Engineer: The target is KstR2, a bacterial helix-turn-helix transcriptional repressor. The site is a mostly helical surface that mixes hydrophobic and charged residues, and the binder is a nanobody.

Target: MGNREKIVEAALHSFTHKGFHQTSMRDIAQAAGVSVGNLYNHFSGKEALIGEIALLENGVFAEFAAGLLADRKRPKEALSAFFTAYHAFVAEPDNVQLSAEIVAEVARNPALAEPFSANQRQLIEALATTIAEAQQIGEIAPAIAPLPLAQLVLDVIESQAWRQAIFASPSPEAITPVRLLEQLLYRQP

Starting nanobody: EVQLVESGGGVVQPGGSLRLSCAASGFTDDLLLMYWYRQAAGIERELIASIDSGGEAIYVDSVKGRFTISRDNSENTMYLQMNSLRAEDTGLYYCASMVMNKKYGLNGVYFYWGQGTLVTVSS

Analyst: All structures and outcomes here are computed rather than measured, with each substitution judged by its predicted interface. Numbering runs sequentially along each chain, not by an antibody scheme. Each variant is made from the best design so far, the parent.

Engineer: The first variant pairs Leu32Ile in CDR1 with Gly108Val in CDR3. Leu32 rests on target Ala88, while Gly108 only grazes target Val60 and Phe89. What happens?

Analyst: Predicted affinity rises sharply, and this becomes the parent. Ile32 reaches target Ala85 as well as Ala88, and Val108 sits against target Val60. Binder Lys103 and Tyr104 pick up target Leu56 and Val8, respectively. Fuller hydrophobic packing probably helps, though this variant cannot divide the credit.

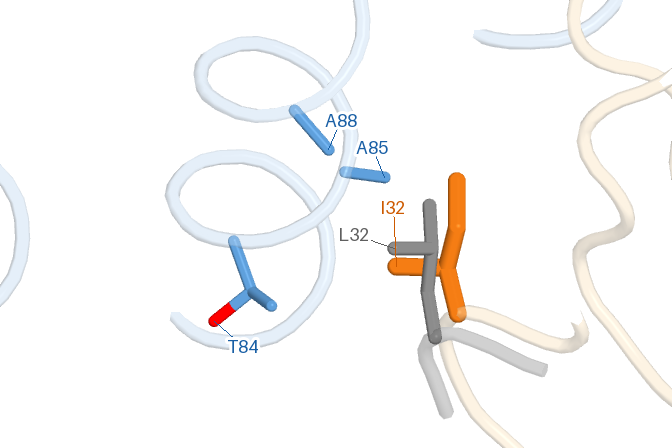
Leu32Ile, with the old side chain gray, the new one orange, and target Thr84, Ala85 and Ala88 blue. Each close-up shows one of several predicted models, with close polar atoms joined by dashes; some don't hold up in repeat predictions, and the text doesn't count them.

Engineer: What about Met98Phe with Tyr110Arg? In CDR3, Met98 touches target Phe64, and Tyr110 lies against target Glu63.

Analyst: That is a poorer predicted binder. Phe98 keeps target Phe64 and adds Ala85, while Arg110 still meets Glu63, without a salt bridge. These contacts don't explain the decline.

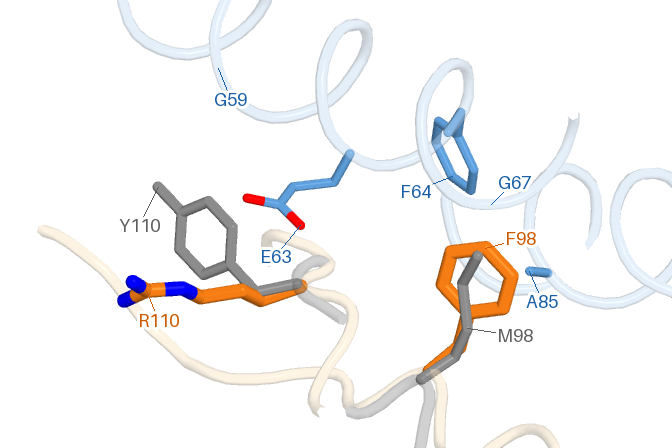
Met98Phe and Tyr110Arg near target Glu63, Phe64 and Ala85.

Engineer: And Gly105Ile with Phe111Tyr? Gly105 just brushes target Glu9, and the backbone of Phe111 hydrogen-bonds to target Glu63.

Analyst: The pair is predicted to bind far worse, with no reliable placement on the target. Isoleucine may crowd CDR3 or restrict a turn that glycine permits, but either substitution could be responsible.

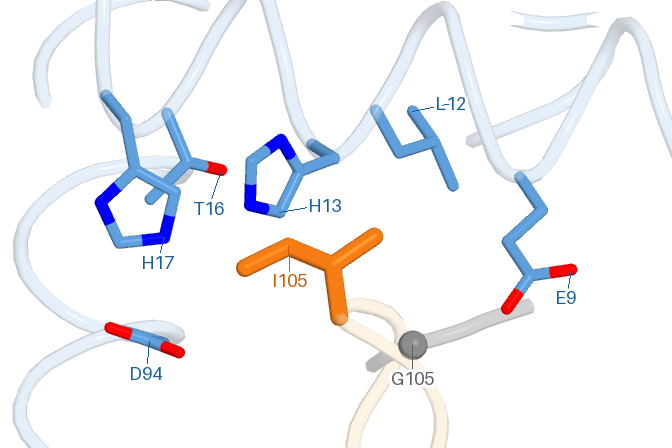
Gly105Ile with target Glu9, Leu12, His13 and Thr16.

Engineer: Tyr104 in CDR3 spans target Glu5, Val8, Glu9 and Leu56. What does Tyr104Pro do?

Analyst: Predicted affinity falls steeply, and the binding geometry becomes uncertain. Proline probably cannot cover the surface that the broad aromatic ring does, and it also constrains the backbone.

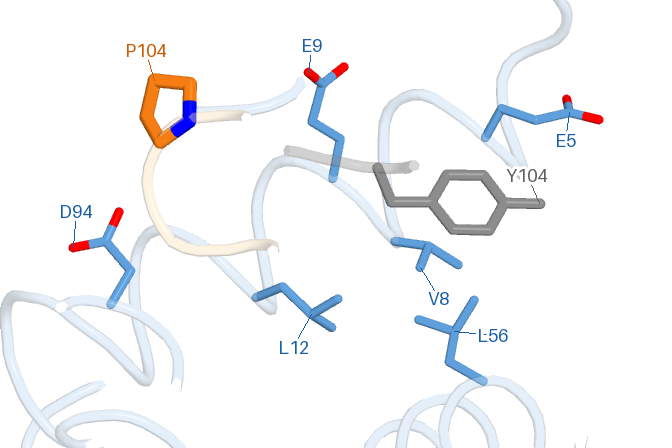
Tyr104Pro laid onto the parent's pose, beside target Glu5, Val8, Glu9 and Leu56.

Engineer: How does Ile32Gln fare, given that Ile32 lies on target Ala85 and Ala88?

Analyst: It is a much poorer predicted binder, without a dependable pose. The alanines' methyl groups offer an amide no hydrogen-bond partner, so glutamine is likely too polar here.

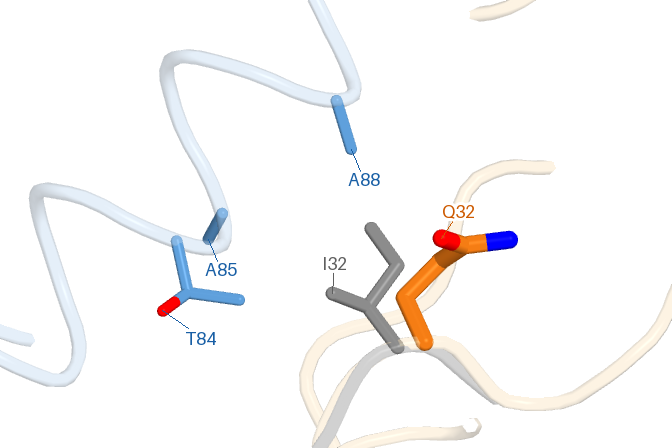
Ile32Gln beside target Thr84, Ala85 and Ala88.

Engineer: Its neighbor Leu33 contacts target Ala81 and Thr84. What follows from Leu33Asp?

Analyst: It is predicted to destabilize the complex greatly, and no new contacts can be assigned with confidence. Burying a charge against this largely nonpolar patch would plausibly be costly, since aspartate must shed its water.

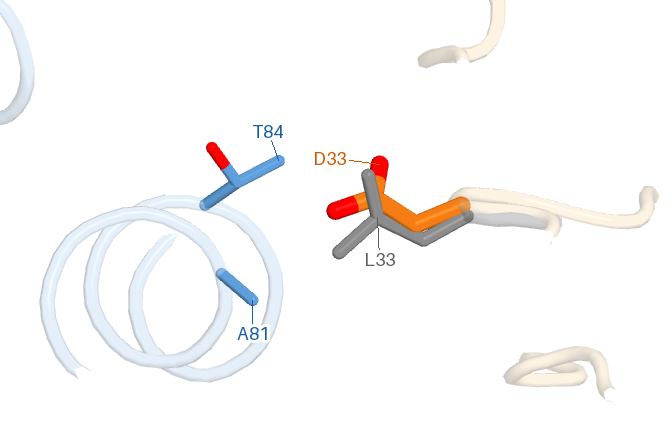
Leu33Asp laid onto the parent's pose, with target Ala81 and Thr84.

Engineer: Ile32Val keeps a branched hydrocarbon where Ile32 meets target Ala85 and Ala88. What is the result?

Analyst: A large fall in predicted affinity. Val32 keeps Ala88 but loses Ala85. At target Glu63, binder Tyr110 loses contact and Phe111 trades its backbone hydrogen bond for packing. Valine, a carbon smaller, seems too short, and the effect may spread to CDR3.

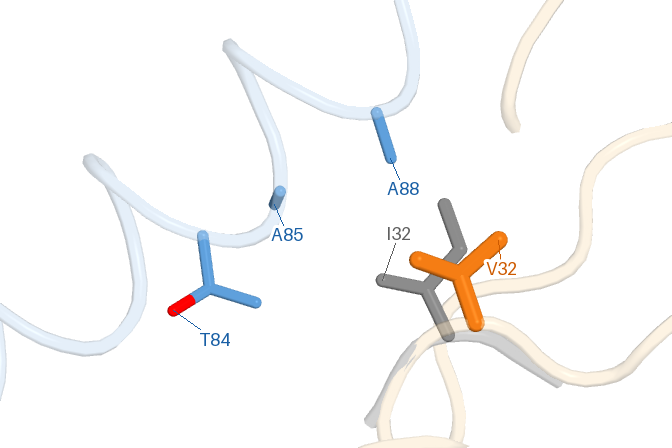
Ile32Val next to target Thr84, Ala85 and Ala88.

Engineer: Val108Gly restores the starting residue where Val108 touches target Val60. How does it compare?

Analyst: It is predicted to bind much worse. Gly108 hardly reaches target Val60 and Phe89, while binder Ile32 and Tyr35 lose target Ala85 and Ala81, respectively. This isolates a contribution from Val108, which probably fills space and steadies the loop.

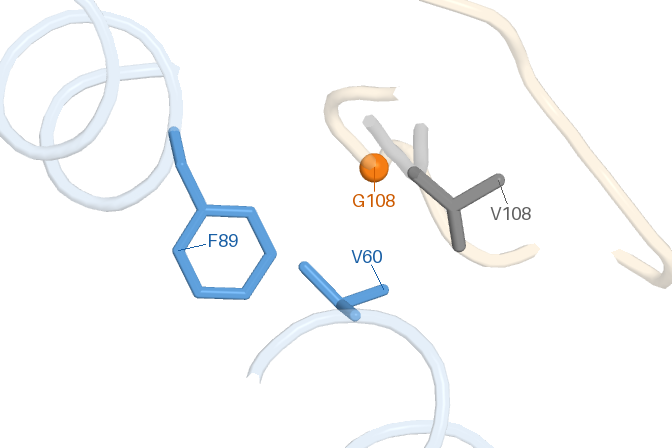
Val108Gly with target Val60 and Phe89.

Engineer: Tyr104Lys puts a positive charge where the ring meets target Glu5, Val8, Glu9 and Leu56. What is predicted?

Analyst: A far poorer predicted binder, with no well-defined pose. Nearby glutamates apparently cannot compensate for losing the ring, which, as with proline, suggests that its broad surface matters.

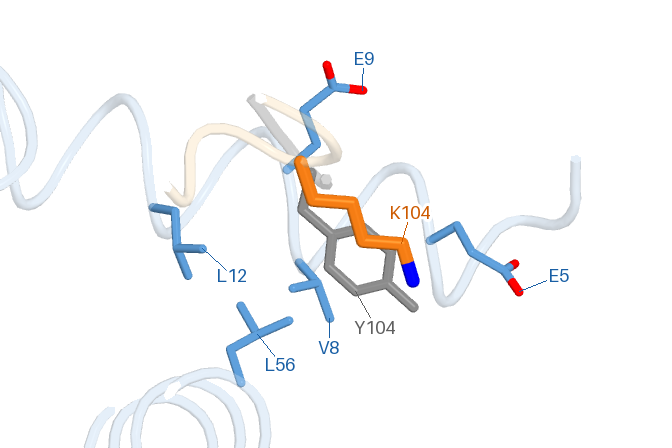
Tyr104Lys laid onto the parent's pose, near target Glu5, Val8, Glu9 and Leu56.

Engineer: What about Leu106Ile with Val109Trp in CDR3? Leu106 touches target Leu12 and Leu98, and Val109 sits against target Phe64 and Phe89.

Analyst: Together they are predicted to destabilize the complex severely, leaving its arrangement unclear. Tryptophan may be too bulky beside those phenylalanines, though the pair alone cannot establish that.

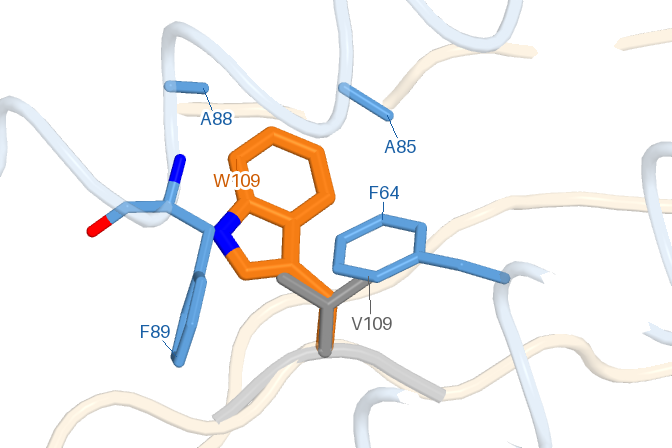
Val109Trp laid onto the parent's pose, among target Phe64, Ala85, Ala88 and Phe89.

Engineer: And Ile32Leu with Tyr110Ser? Ile32 contacts target Ala85 and Ala88, and Tyr110 contacts target Glu63.

Analyst: Predicted affinity falls. Leu32 retains both alanines, but Ser110 scarcely reaches Glu63. The lost ring, leucine's different branching or both could account for it.

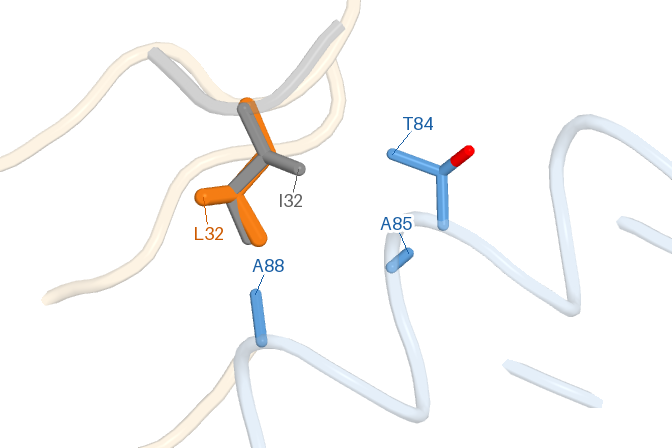
Ile32Leu alongside target Thr84, Ala85 and Ala88.

Engineer: Leu33Ile changes the side chain resting on target Ala81 and Thr84. What does that give?

Analyst: A better predicted binder, which becomes the parent. Ile33 keeps both partners. Elsewhere, binder Leu47 gains packing against target Asp71, and Leu106 loses target Leu12. Branching nearer the backbone may fit this patch more snugly, but the contacts give no clear explanation.

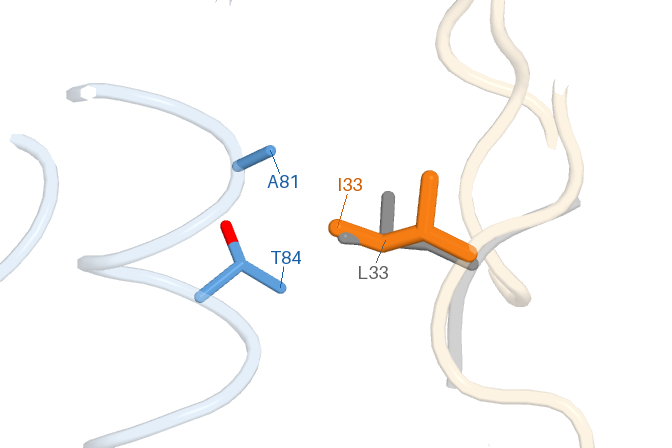
Leu33Ile beside target Ala81 and Thr84.

Engineer: How about Ile33His with Tyr104Met? Ile33 lies on target Ala81 and Thr84, and Tyr104 still covers target Glu5, Val8, Glu9 and Leu56.

Analyst: This variant is predicted to bind far worse and cannot be placed reliably. A more polar residue at 33 and a missing ring at 104 both echo earlier losses, so either may contribute.

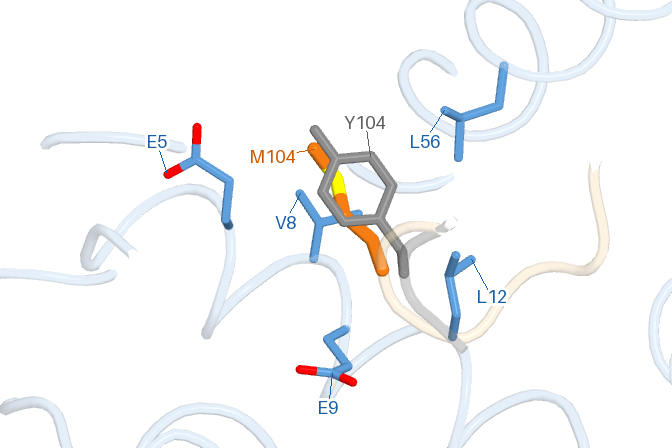
Tyr104Met with target Glu5, Val8, Glu9 and Leu56.

Engineer: What does Leu106Ile do alone? In this parent, Leu106 rests on target Leu98.

Analyst: It is predicted to stabilize the complex, and it is carried forward. Ile106 holds target Leu98 and regains Leu12, probably fitting better between them. That points to Val109Trp as the problem in the earlier pair, although the parent differs.

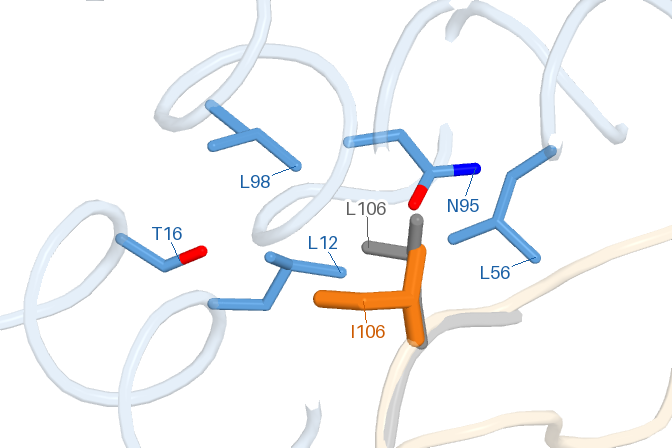
Leu106Ile among target Leu12, Leu56, Asn95 and Leu98.

Engineer: And Glu56Tyr with Met100Phe? Binder Glu56 in CDR2 has no consistent partner on the target, while Met100 in CDR3 touches target Ala88 and Glu92.

Analyst: Predicted affinity falls sharply. Tyr56 lies against target Arg179 and hydrogen-bonds to Glu182, and Phe100 adds target Phe89. Binder Asp52 and Ile58 gain target Thr84 and Ser80, but Ile32 loses target Thr84 and Ile106 loses target Leu98. The larger rings may shift the binder, adding contacts at the expense of better-fitting ones.

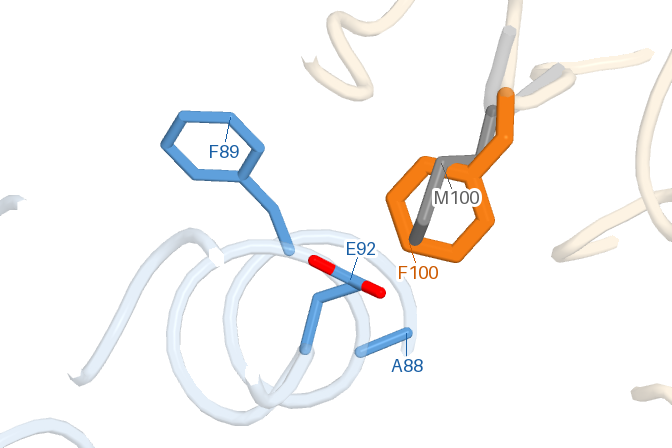
Met100Phe near target Ala88, Phe89 and Glu92.

Engineer: Which design ranks best overall?

Analyst: The one carrying Leu32Ile, Leu33Ile, Leu106Ile and Gly108Val. It is a far better predicted binder than the start, with a confidently modelled interface.

Its sequence: EVQLVESGGGVVQPGGSLRLSCAASGFTDDLIIMYWYRQAAGIERELIASIDSGGEAIYVDSVKGRFTISRDNSENTMYLQMNSLRAEDTGLYYCASMVMNKKYGINVVYFYWGQGTLVTVSS

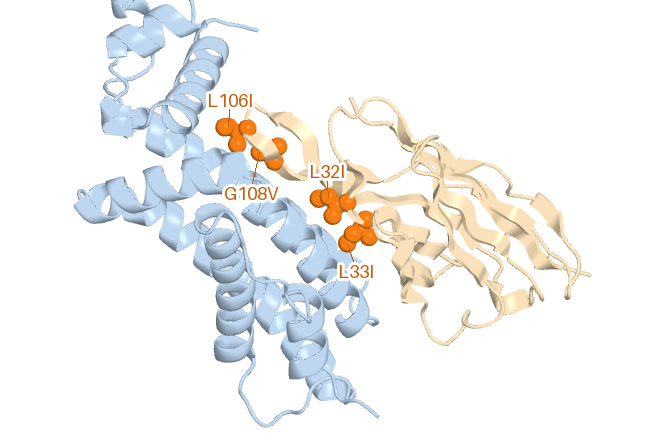
The whole final complex, with the target pale blue, the binder pale orange and side chains that differ from the start as orange spheres.

Engineer: So what does this target want from a binder?

Analyst: The predictions favor closely fitted hydrophobic side chains. In CDR1, that means isoleucine at 32 and 33, against target Ala81, Thr84, Ala85 and Ala88. In CDR3, they favor Tyr104 across target Glu5, Val8, Glu9 and Leu56, Ile106 between target Leu12 and Leu98, and Val108 on target Val60, with Val109 retained against target Phe64 and Phe89.

Polar links accompany this packing, though no variant isolates their value. Binder Glu46 forms a salt bridge with target Arg74, Asn107 hydrogen-bonds to target Glu92, and the Phe111 backbone bonds to target Glu63.

The predictions argue against polar or charged residues at binder positions 32 and 33, smaller ones at 32 and 108, and removing the ring at 104. Extra bulk at 100, 105 or 109 also looks risky, though that evidence comes only from paired substitutions.